Improving an antibody against bis(5'-nucleosyl)-tetraphosphatase

The target is the asymmetrical bis(5'-nucleosyl)-tetraphosphatase of Candidatus Dependentiae, or possibly one domain of it. The site consists mainly of strands and loops bearing aromatic and charged side chains.

Target sequence: MKKEFSAGVIVYKLNEKNERMYLLLLYPRGYWDFAKGKLENQESNIEAAIRELKEETNLEANIDINFEYNLEYFFKDYKGQMVHKHVIFFTGQAISQDVVLSQEHLNFQWANFQDSLKQLTFENAKSALTKAEEFLKTS

Starting antibody Fv: VH: EVQLVESGGGLVQPGGSLRLSCAASGFNIFFFSIHWVRQAPGKGLEWLGEIQLDNGITDYADSVKGRFTISADTSKNTAYLQMNSLRAEDTAVYYCARGEIQNVAPGFDYWGQGTLVTVSS VL: DIQMTQSPSSLSASVGDRVTITCRASQDISILLAWYQQKPGKAPKLLIYSADSLQSGVPSRFSGSGSGTDFTLTISSLQPEDFATYYCQQLYSPPYTFGQGTKVEIK

Computed backbone of the complex, before any changes:
């Protein structure tokens, strides 16, 4: 079975009321998820996550080094082959606030925790967000 | 609430055709896979095929490949099983079931109630 | 095609018994195995996914184990509502084949 490794950042900012807002991206196939992408050229997971955030959104973030969330799932690629996907998510506070989407994404949304749960398409992404929120509340 | 409802079963002669529907509610079929499974009287479960709408993948068991076609209409949130060149051995209860396309839970978490197809002279 | 072989085909047991059902795949399927319960006239119900993970709403007396080719469903203390037919299914590659089933009957 083919294996695939990706990394991403659950990036957040604080609004004017000090409320945590998370960045969600709309992918071309119509689903909402976080910025993430495949590891390249022997990079570490955190290097890939930072690179993907910058490429997809033009954002930079201060990564919270004590948070990692690993998830795995299975999906069929466009050739119908089963793929075992591994994703590691970091979380971090956006340094810059001006989102400039790459052509890979149709739209973006900053949303609080509850609205992000409603907007995210897949249960594994909702689980990752829940763990990030729990971590950030206690740190 | 998540629900799947099959319809379109009935009596058909050998060589005939029949179209089954799987109406989904409580979720958007575009983000899931829909599977067809049948069970002949007194027999076990047989997986027939699937459709995954987000990437257009279909797959079929050899026993039905070339005779059965799975399709879907996202505007009606409904999947279909077109059955052609029916044979007596196709007599069964036909179920549709939901699978997730990005999940740690490979398995069919929701099933319809089933619809009976009888192929007899 | 991946063949799934269940053992036993049927068994008789009493309420309170520990029941073990096995499923063997003809090739390595990793953890891509599900277990279902089916009662007469009803659709199958998912019990276990990914070999050992309990589906929401399923009683904790059900457990699954295994990886690769050999898998086990265990009912730690059989209840009256557990008399049913049980199926394993591989989800490693199409066609997503089921085992032939194991019927659990009252002794």
């Amino acid at each position: 079975m083919k294996k695939e490794f990706s990394a991403g950042v659950i990036v957040y900012k604080l609004n004017e009321k000090n409320e945590r807002m998370y960045l969600l991206l709309l992918y071309p196939r119509g689903y909402w998820d976080f910025a993430k992408g495949k590891l390249e050229n022997q990079e570490s997971n955190i290097e890939a996550a930072i690179r993907e955030l910058k490429e997809e959104t033009n954002l930079e973030a201060n990564i919270d080094i004590n948070f990692e969330y690993n998830l795995e799932y299975f999906f069929k690629d466009y050739k119908g082959q089963m793929v075992h996907k591994h994703v590691i998510f970091f979380t971090g506070q956006a340094i810059s606030q001006d989102v400039v989407l790459s052509q890979e994404h149709l739209n973006f949304q900053w949303a609080n925790f509850q609205d992000s749960l409603k907007q995210l398409t897949f249960e594994n992404a909702k689980s990752a967000l829940t763990k990030a929120e729990e971590f950030l509340k206690t740190s | 609430e998540v629900q799947l409802v099959e319809s379109g079963g009935g009596l058909v002669q050998p060589g005939g055709s029949l179209r089954l529907s799987c109406a989904a509610s409580g979720f958007n079929i575009f983000f899931f896979s829909i599977h067809w499974v049948r069970q002949a009287p007194g027999k076990g479960l047989e997986w027939l095929g699937e459709i995954q709408l987000d990437n257009g993948i279909t797959d079929y068991a050899d026993s039905v490949k070339g005779r059965f076609t799975i399709s879907a209409d996202t505007s009606k949130n409904t999947a279909y099983l077109q059955m052609n060149s029916l044979r007596a051995e196709d007599t069964a209860v036909y179920y549709c079931a939901r699978g997730e396309i990005q999940n740690v839970a490979p398995g069919f978490d929701y099933w319809g109630q089933g619809t009976l197809v009888t192929v007899s002279s | 095609d991946i063949q799934m072989t269940q053992s036993p085909s049927s068994l008789s047991a009493s309420v309170g018994d520990r029941v073990t059902i096995t499923c063997r795949a003809s090739q390595d399927i990793s953890i891509l195995l599900a277990w279902y319960q089916q009662k007469p006239g009803k659709a199958p119900k998912l019990l276990i996914y990914s070999a050992d993970s309990l589906q929401s709403g399923v009683p904790s007396r059900f457990s699954g184990s295994g990886s690769g080719t050999d898998f086990t469903l265990t009912i730690s203390s059989l209840q009256p509502e557990d008399f049913a037919t049980y199926y394993c299914q591989q989800l490693y590659s199409p066609p997503y084949t089921f085992g032939q089933g194991t019927k659990v009957e009252i002794k």

Numbering is sequential along each chain. All structures and binding outcomes here are computed, not measured.

1. Problem: What is the predicted effect on binding of heavy-chain phenylalanine 30 to tyrosine plus valine 104 to isoleucine? Solution: Positive. Heavy-chain Tyr30 keeps the packing against target Arg29 and adds a hydrogen bond to its backbone. Heavy-chain Ile104 rests on target Phe74 and pairs with its backbone, where valine had no stable contact. Either substitution could be responsible, and both enter the running best.

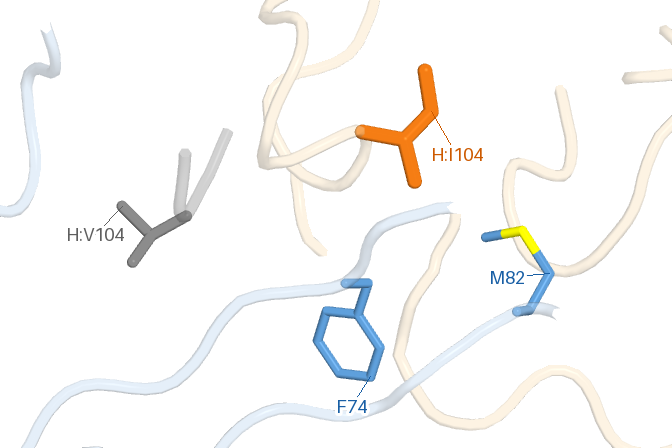
Heavy-chain valine 104 (gray, overlaid on the new pose) to isoleucine (orange), with target Phe74 and Met82 (blue). The close-ups each come from a single predicted structure, whose polar contacts are dashed; the text goes by what most predictions agree on, which may be fewer bonds.

2. Problem: What happens to binding with heavy-chain glutamine 102 to glutamate? Solution: It is predicted to go down. Glutamate keeps the contact with target Phe122 and adds packing and a hydrogen bond with target Tyr73, but lies near the like-charged target Asp33. Repulsion may outweigh the gains in this particular background. The running best stands.

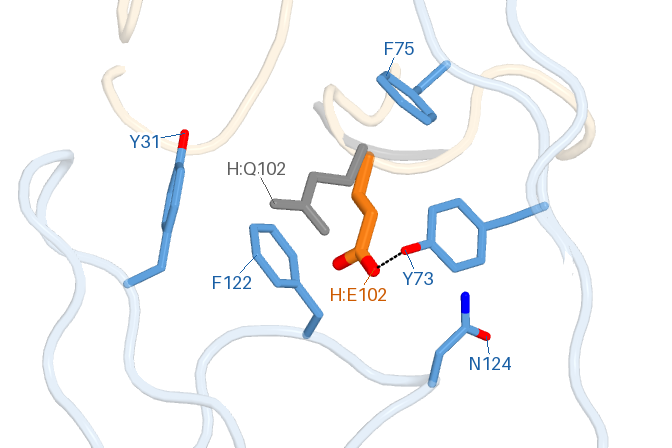
Heavy-chain glutamine 102 to glutamate, with target Tyr73 and Phe122.

3. Problem: True or false: heavy-chain phenylalanine 31 to threonine plus alanine 105 to phenylalanine would outperform the running best. Solution: False, the mutant is predicted to underperform. Heavy-chain Phe31 covers target Gly30, Tyr31 and Thr121, whereas the smaller threonine reaches only the last. Heavy-chain Phe105 loses alanine's contact with target Phe74. Either loss may matter, and neither substitution is kept.

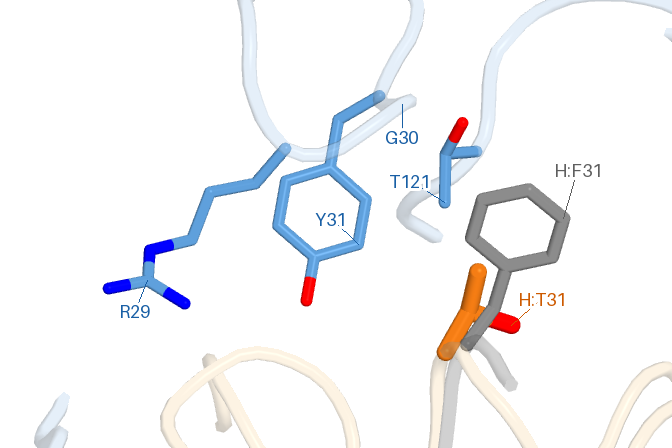
Heavy-chain phenylalanine 31 to threonine, with target Gly30, Tyr31 and Thr121.

4. Problem: Briefly, what does heavy-chain isoleucine 101 to phenylalanine do to predicted binding? Solution: It impairs it. The side chain trades target Phe122 for Tyr31, and heavy-chain Asn103 and Ile104 lose their hydrogen bonds to the target Phe74 backbone. The bulkier ring probably displaces the loop, and isoleucine stays.

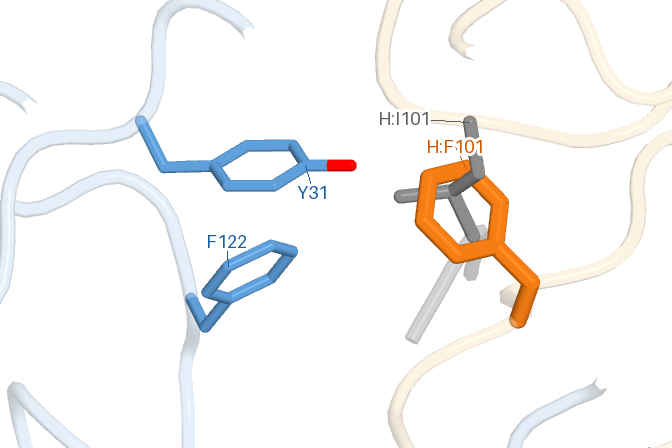
Heavy-chain isoleucine 101 to phenylalanine, with target Tyr31 and Phe122.

5. Problem: After heavy-chain isoleucine 101 to glycine and light-chain tyrosine 92 to phenylalanine, does the antibody bind more or less avidly? Solution: Far less avidly, by prediction. Glycine gives up target Phe122, and light-chain residue 92 moves from target Met1 to Met82. The antibody shifts, breaking the salt bridge between heavy-chain Glu50 and target Lys76. A floppier loop is one possible cause. Both substitutions are dropped.

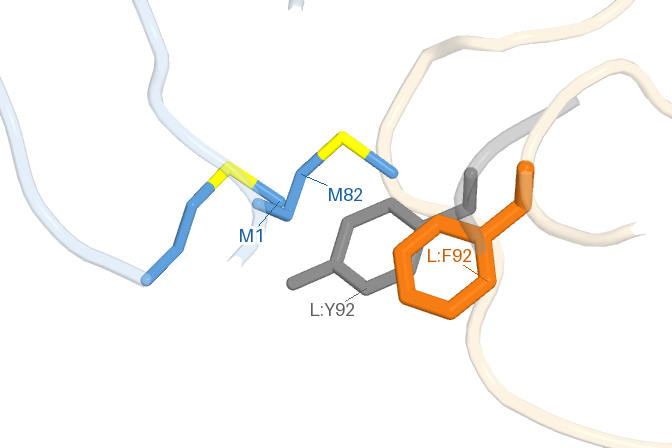
Light-chain tyrosine 92 to phenylalanine, with target Met1 and Met82.

6. Problem: What is the predicted effect on binding of heavy-chain tyrosine 30 to methionine plus alanine 105 to aspartate? Solution: Strongly negative. Methionine loses both the packing and the hydrogen bond with target Arg29. Aspartate still touches target Phe74, but puts a charge against a nonpolar ring. Both changes may be costly, and neither is kept.

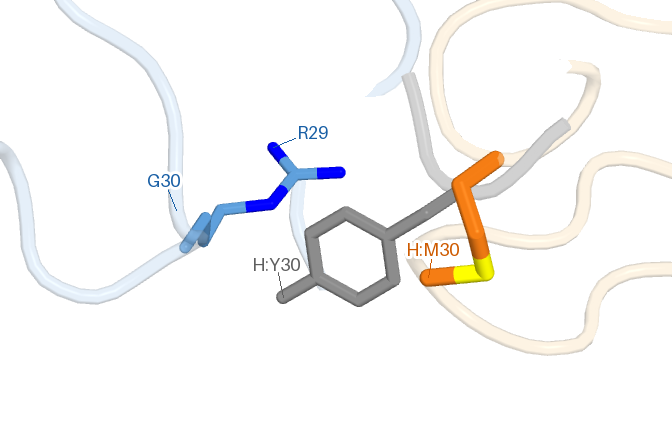
Heavy-chain tyrosine 30 to methionine, with target Arg29 and Gly30.

7. Problem: What happens to binding with heavy-chain glutamine 52 to methionine and light-chain leucine 32 to phenylalanine? Solution: It is expected to fall sharply. Methionine lies against target Lys76, which glutamine only grazed, and light-chain residue 32 stays on target Phe74. However, heavy-chain Asn103 and Ile104 lose their hydrogen bonds to the target Phe74 backbone, perhaps through crowding. The mutant is set aside.

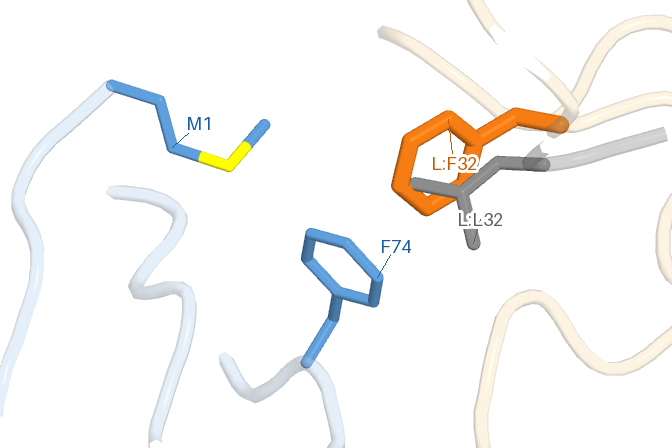
Light-chain leucine 32 to phenylalanine, with target Met1 and Phe74.

8. Problem: True or false: heavy-chain tyrosine 30 to phenylalanine plus phenylalanine 31 to glutamate would outperform the running best. Solution: False, it is predicted to do far worse. The antibody cannot be placed reliably, so its new contacts are unknown. The starting design tolerates heavy-chain Phe30, which casts suspicion on swapping the neighboring ring for a charge. Neither substitution is kept.

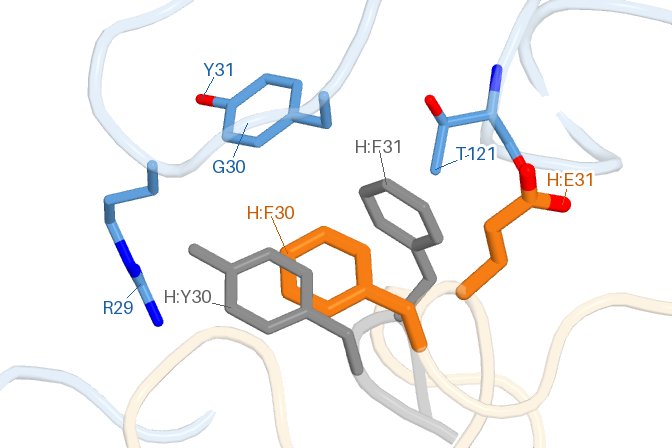
Heavy-chain tyrosine 30 to phenylalanine and phenylalanine 31 to glutamate, with target Arg29, Tyr31 and Thr121.

9. Problem: Briefly, what do heavy-chain asparagine 55 to isoleucine and glutamine 102 to glutamate do to predicted binding? Solution: They improve it. Asparagine only brushed target Arg29, whereas isoleucine packs against target Arg29 and Lys76, plausibly along their nonpolar stems. Glutamate adds target Tyr73 to the existing Phe122 contact. Only the isoleucine separates this mutant from mutant 2, so it appears to tip the balance. Both substitutions join the running best.

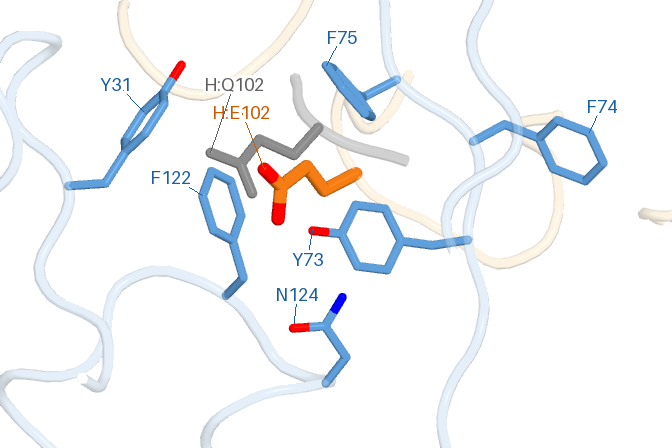
Heavy-chain glutamine 102 to glutamate, with target Tyr73, Phe74 and Phe122.

10. Problem: After light-chain tyrosine 92 to valine, does the antibody bind more or less avidly? Solution: More avidly, as modelled. Valine keeps the contact with target Met1, and light-chain Leu32 now reaches target Met82. The smaller side chain may let the light chain settle closer. It is carried forward.

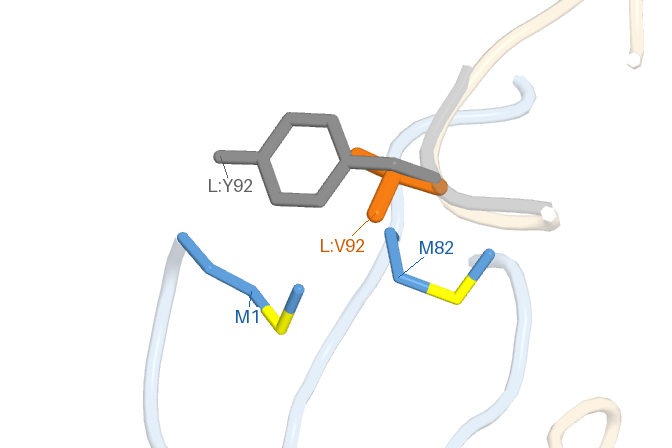
Light-chain tyrosine 92 to valine, with target Met1 and Met82.

11. Problem: What is the predicted effect on binding of heavy-chain aspartate 54 to phenylalanine? Solution: Negative. Phenylalanine touches target Arg29, Tyr31 and Phe122, but cannot make aspartate's hydrogen bond to target Tyr31. Heavy-chain Tyr30 also loses its hold on target Arg29. The extra packing apparently fails to repay these losses, and aspartate stays.

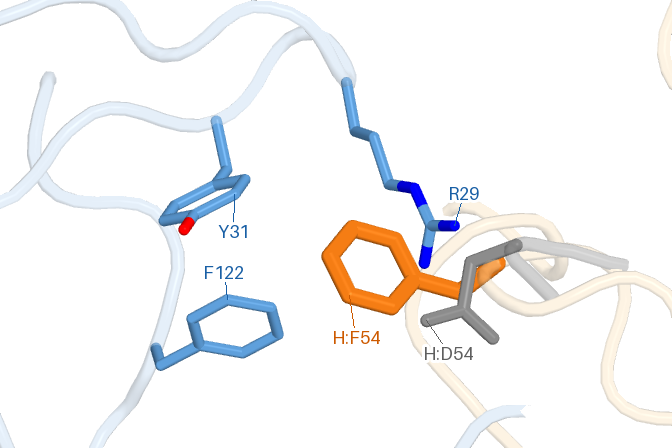
Heavy-chain aspartate 54 to phenylalanine, with target Arg29, Tyr31 and Phe122.

12. Problem: What happens to binding with heavy-chain aspartate 54 to phenylalanine plus asparagine 103 to aspartate? Solution: It is predicted to go down. The hydrogen bond to target Tyr31 again disappears, as does the packing of heavy-chain Tyr30 against target Arg29, and these shared losses may be the cause. Heavy-chain Asp103 stays on target Tyr73, but bonds to the target Phe74 backbone through its side chain instead of its backbone. The running best stands.

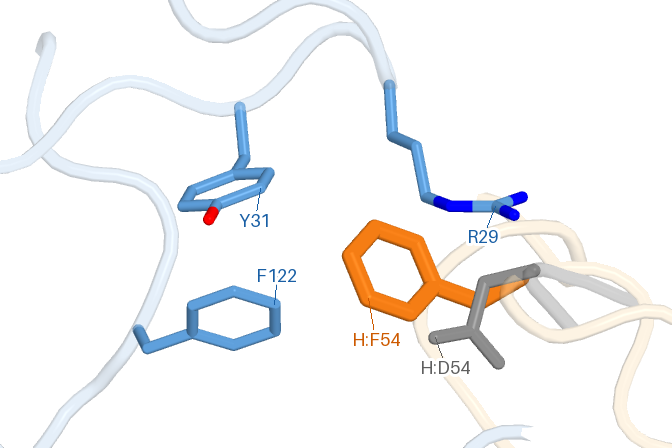
Heavy-chain aspartate 54 to phenylalanine in the double mutant, with target Arg29, Tyr31 and Phe122.

13. Problem: True or false: heavy-chain isoleucine 57 to leucine plus asparagine 103 to aspartate would outperform the running best. Solution: False, the two are predicted to roughly tie. Leucine firms up glancing contacts with target Lys76 and Gly80, and aspartate still engages target Tyr73 and Phe74. Heavy-chain Asp54 and Ile101 lose target Tyr31, so gains and losses may cancel. Neither substitution is adopted.

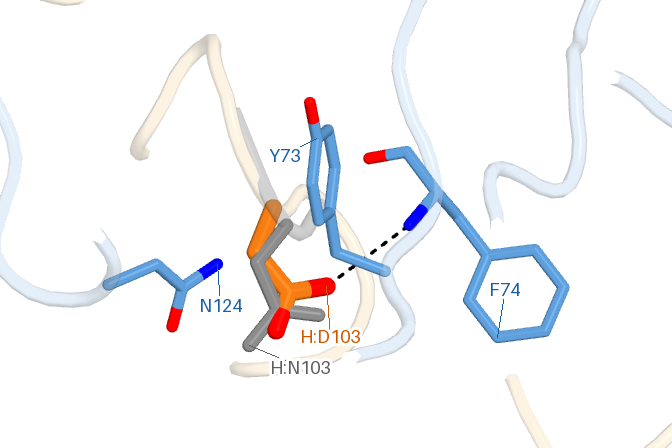
Heavy-chain asparagine 103 to aspartate, with target Tyr73, Phe74 and Asn124.

14. Problem: Briefly, what do heavy-chain glutamine 52 to glutamate and glutamate 102 to glutamine do to predicted binding? Solution: They impair it. Heavy-chain Glu52 only skims target Arg29 and Lys76, forming no salt bridge. Heavy-chain Gln102 removes the like charge near target Asp33, but loses the hydrogen bond that glutamate makes to target Tyr73 in the running best. Either the unpaired charge or the lost bond could be responsible. Both substitutions are dropped.

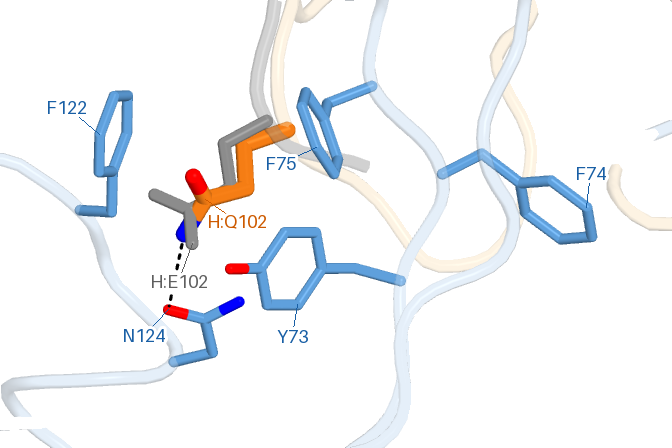
Heavy-chain glutamate 102 to glutamine, with target Tyr73 and Phe122.

15. Problem: After heavy-chain isoleucine 55 to tryptophan, does the antibody bind more or less avidly? Solution: Less avidly, by prediction. In the running best, isoleucine touches target Arg29 and Tyr78. Tryptophan keeps both, adding target Asp77 and a hydrogen bond to the target Lys76 backbone, while heavy-chain Ile101 loses target Tyr31. These contacts do not clearly explain the decline. Isoleucine stays.

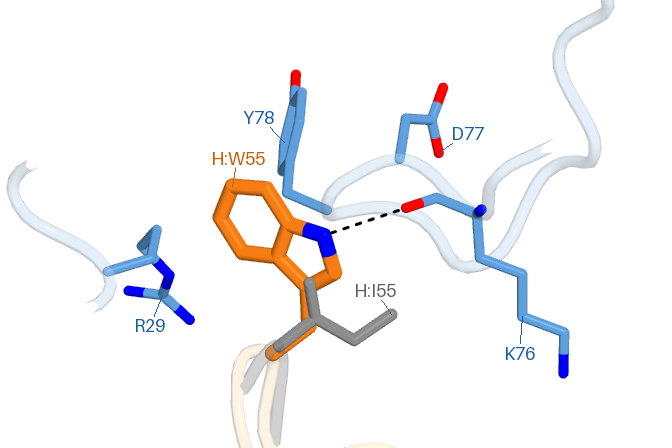
Heavy-chain isoleucine 55 to tryptophan, with target Arg29, Lys76, Asp77 and Tyr78.

The overall best is mutant 10, predicted to bind far better than the starting design. Its new residues are heavy-chain Tyr30, Ile55, Glu102 and Ile104, and light-chain Val92.

Final sequence: VH: EVQLVESGGGLVQPGGSLRLSCAASGFNIYFFSIHWVRQAPGKGLEWLGEIQLDIGITDYADSVKGRFTISADTSKNTAYLQMNSLRAEDTAVYYCARGEIENIAPGFDYWGQGTLVTVSS VL: DIQMTQSPSSLSASVGDRVTITCRASQDISILLAWYQQKPGKAPKLLIYSADSLQSGVPSRFSGSGSGTDFTLTISSLQPEDFATYYCQQLVSPPYTFGQGTKVEIK

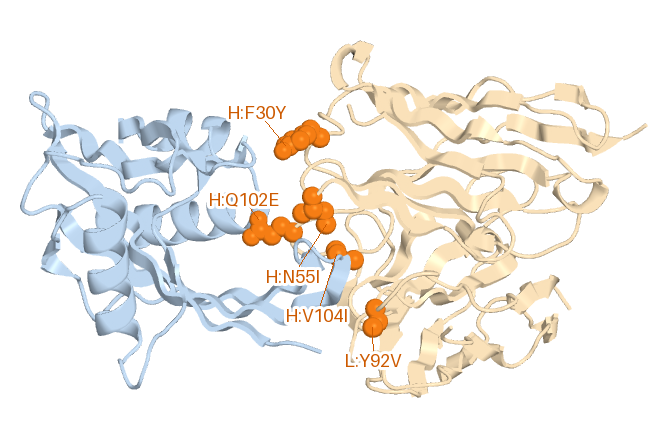
The final complex, with the target pale blue, the antibody pale orange and the substituted side chains as orange spheres.

The predictions favor a binder whose heavy-chain Asn103 and Ile104 pair with the backbone of target Phe74, while modest nonpolar side chains (heavy-chain Ala105, light-chain Ile31 and Leu32) surround that residue. Around target Arg29 and Tyr31, they favor heavy-chain aromatics at 30 and 31, a small hydrogen-bonding residue at 54, and isoleucines at 55 and 101. Target Lys76 takes polar partners, heavy-chain Glu50 and light-chain Tyr96, and a compact light-chain Val92 suits target Met1. Heavy-chain Glu102 bonds to target Tyr73, but its value seems to depend on the surrounding substitutions.

The predictions disfavor large rings at heavy-chain 54, 55 and 101, even when these add contacts. Less certainly, since the evidence comes from paired substitutions, they also disfavor acids at heavy-chain 31 and 105 and glycine at heavy-chain 101.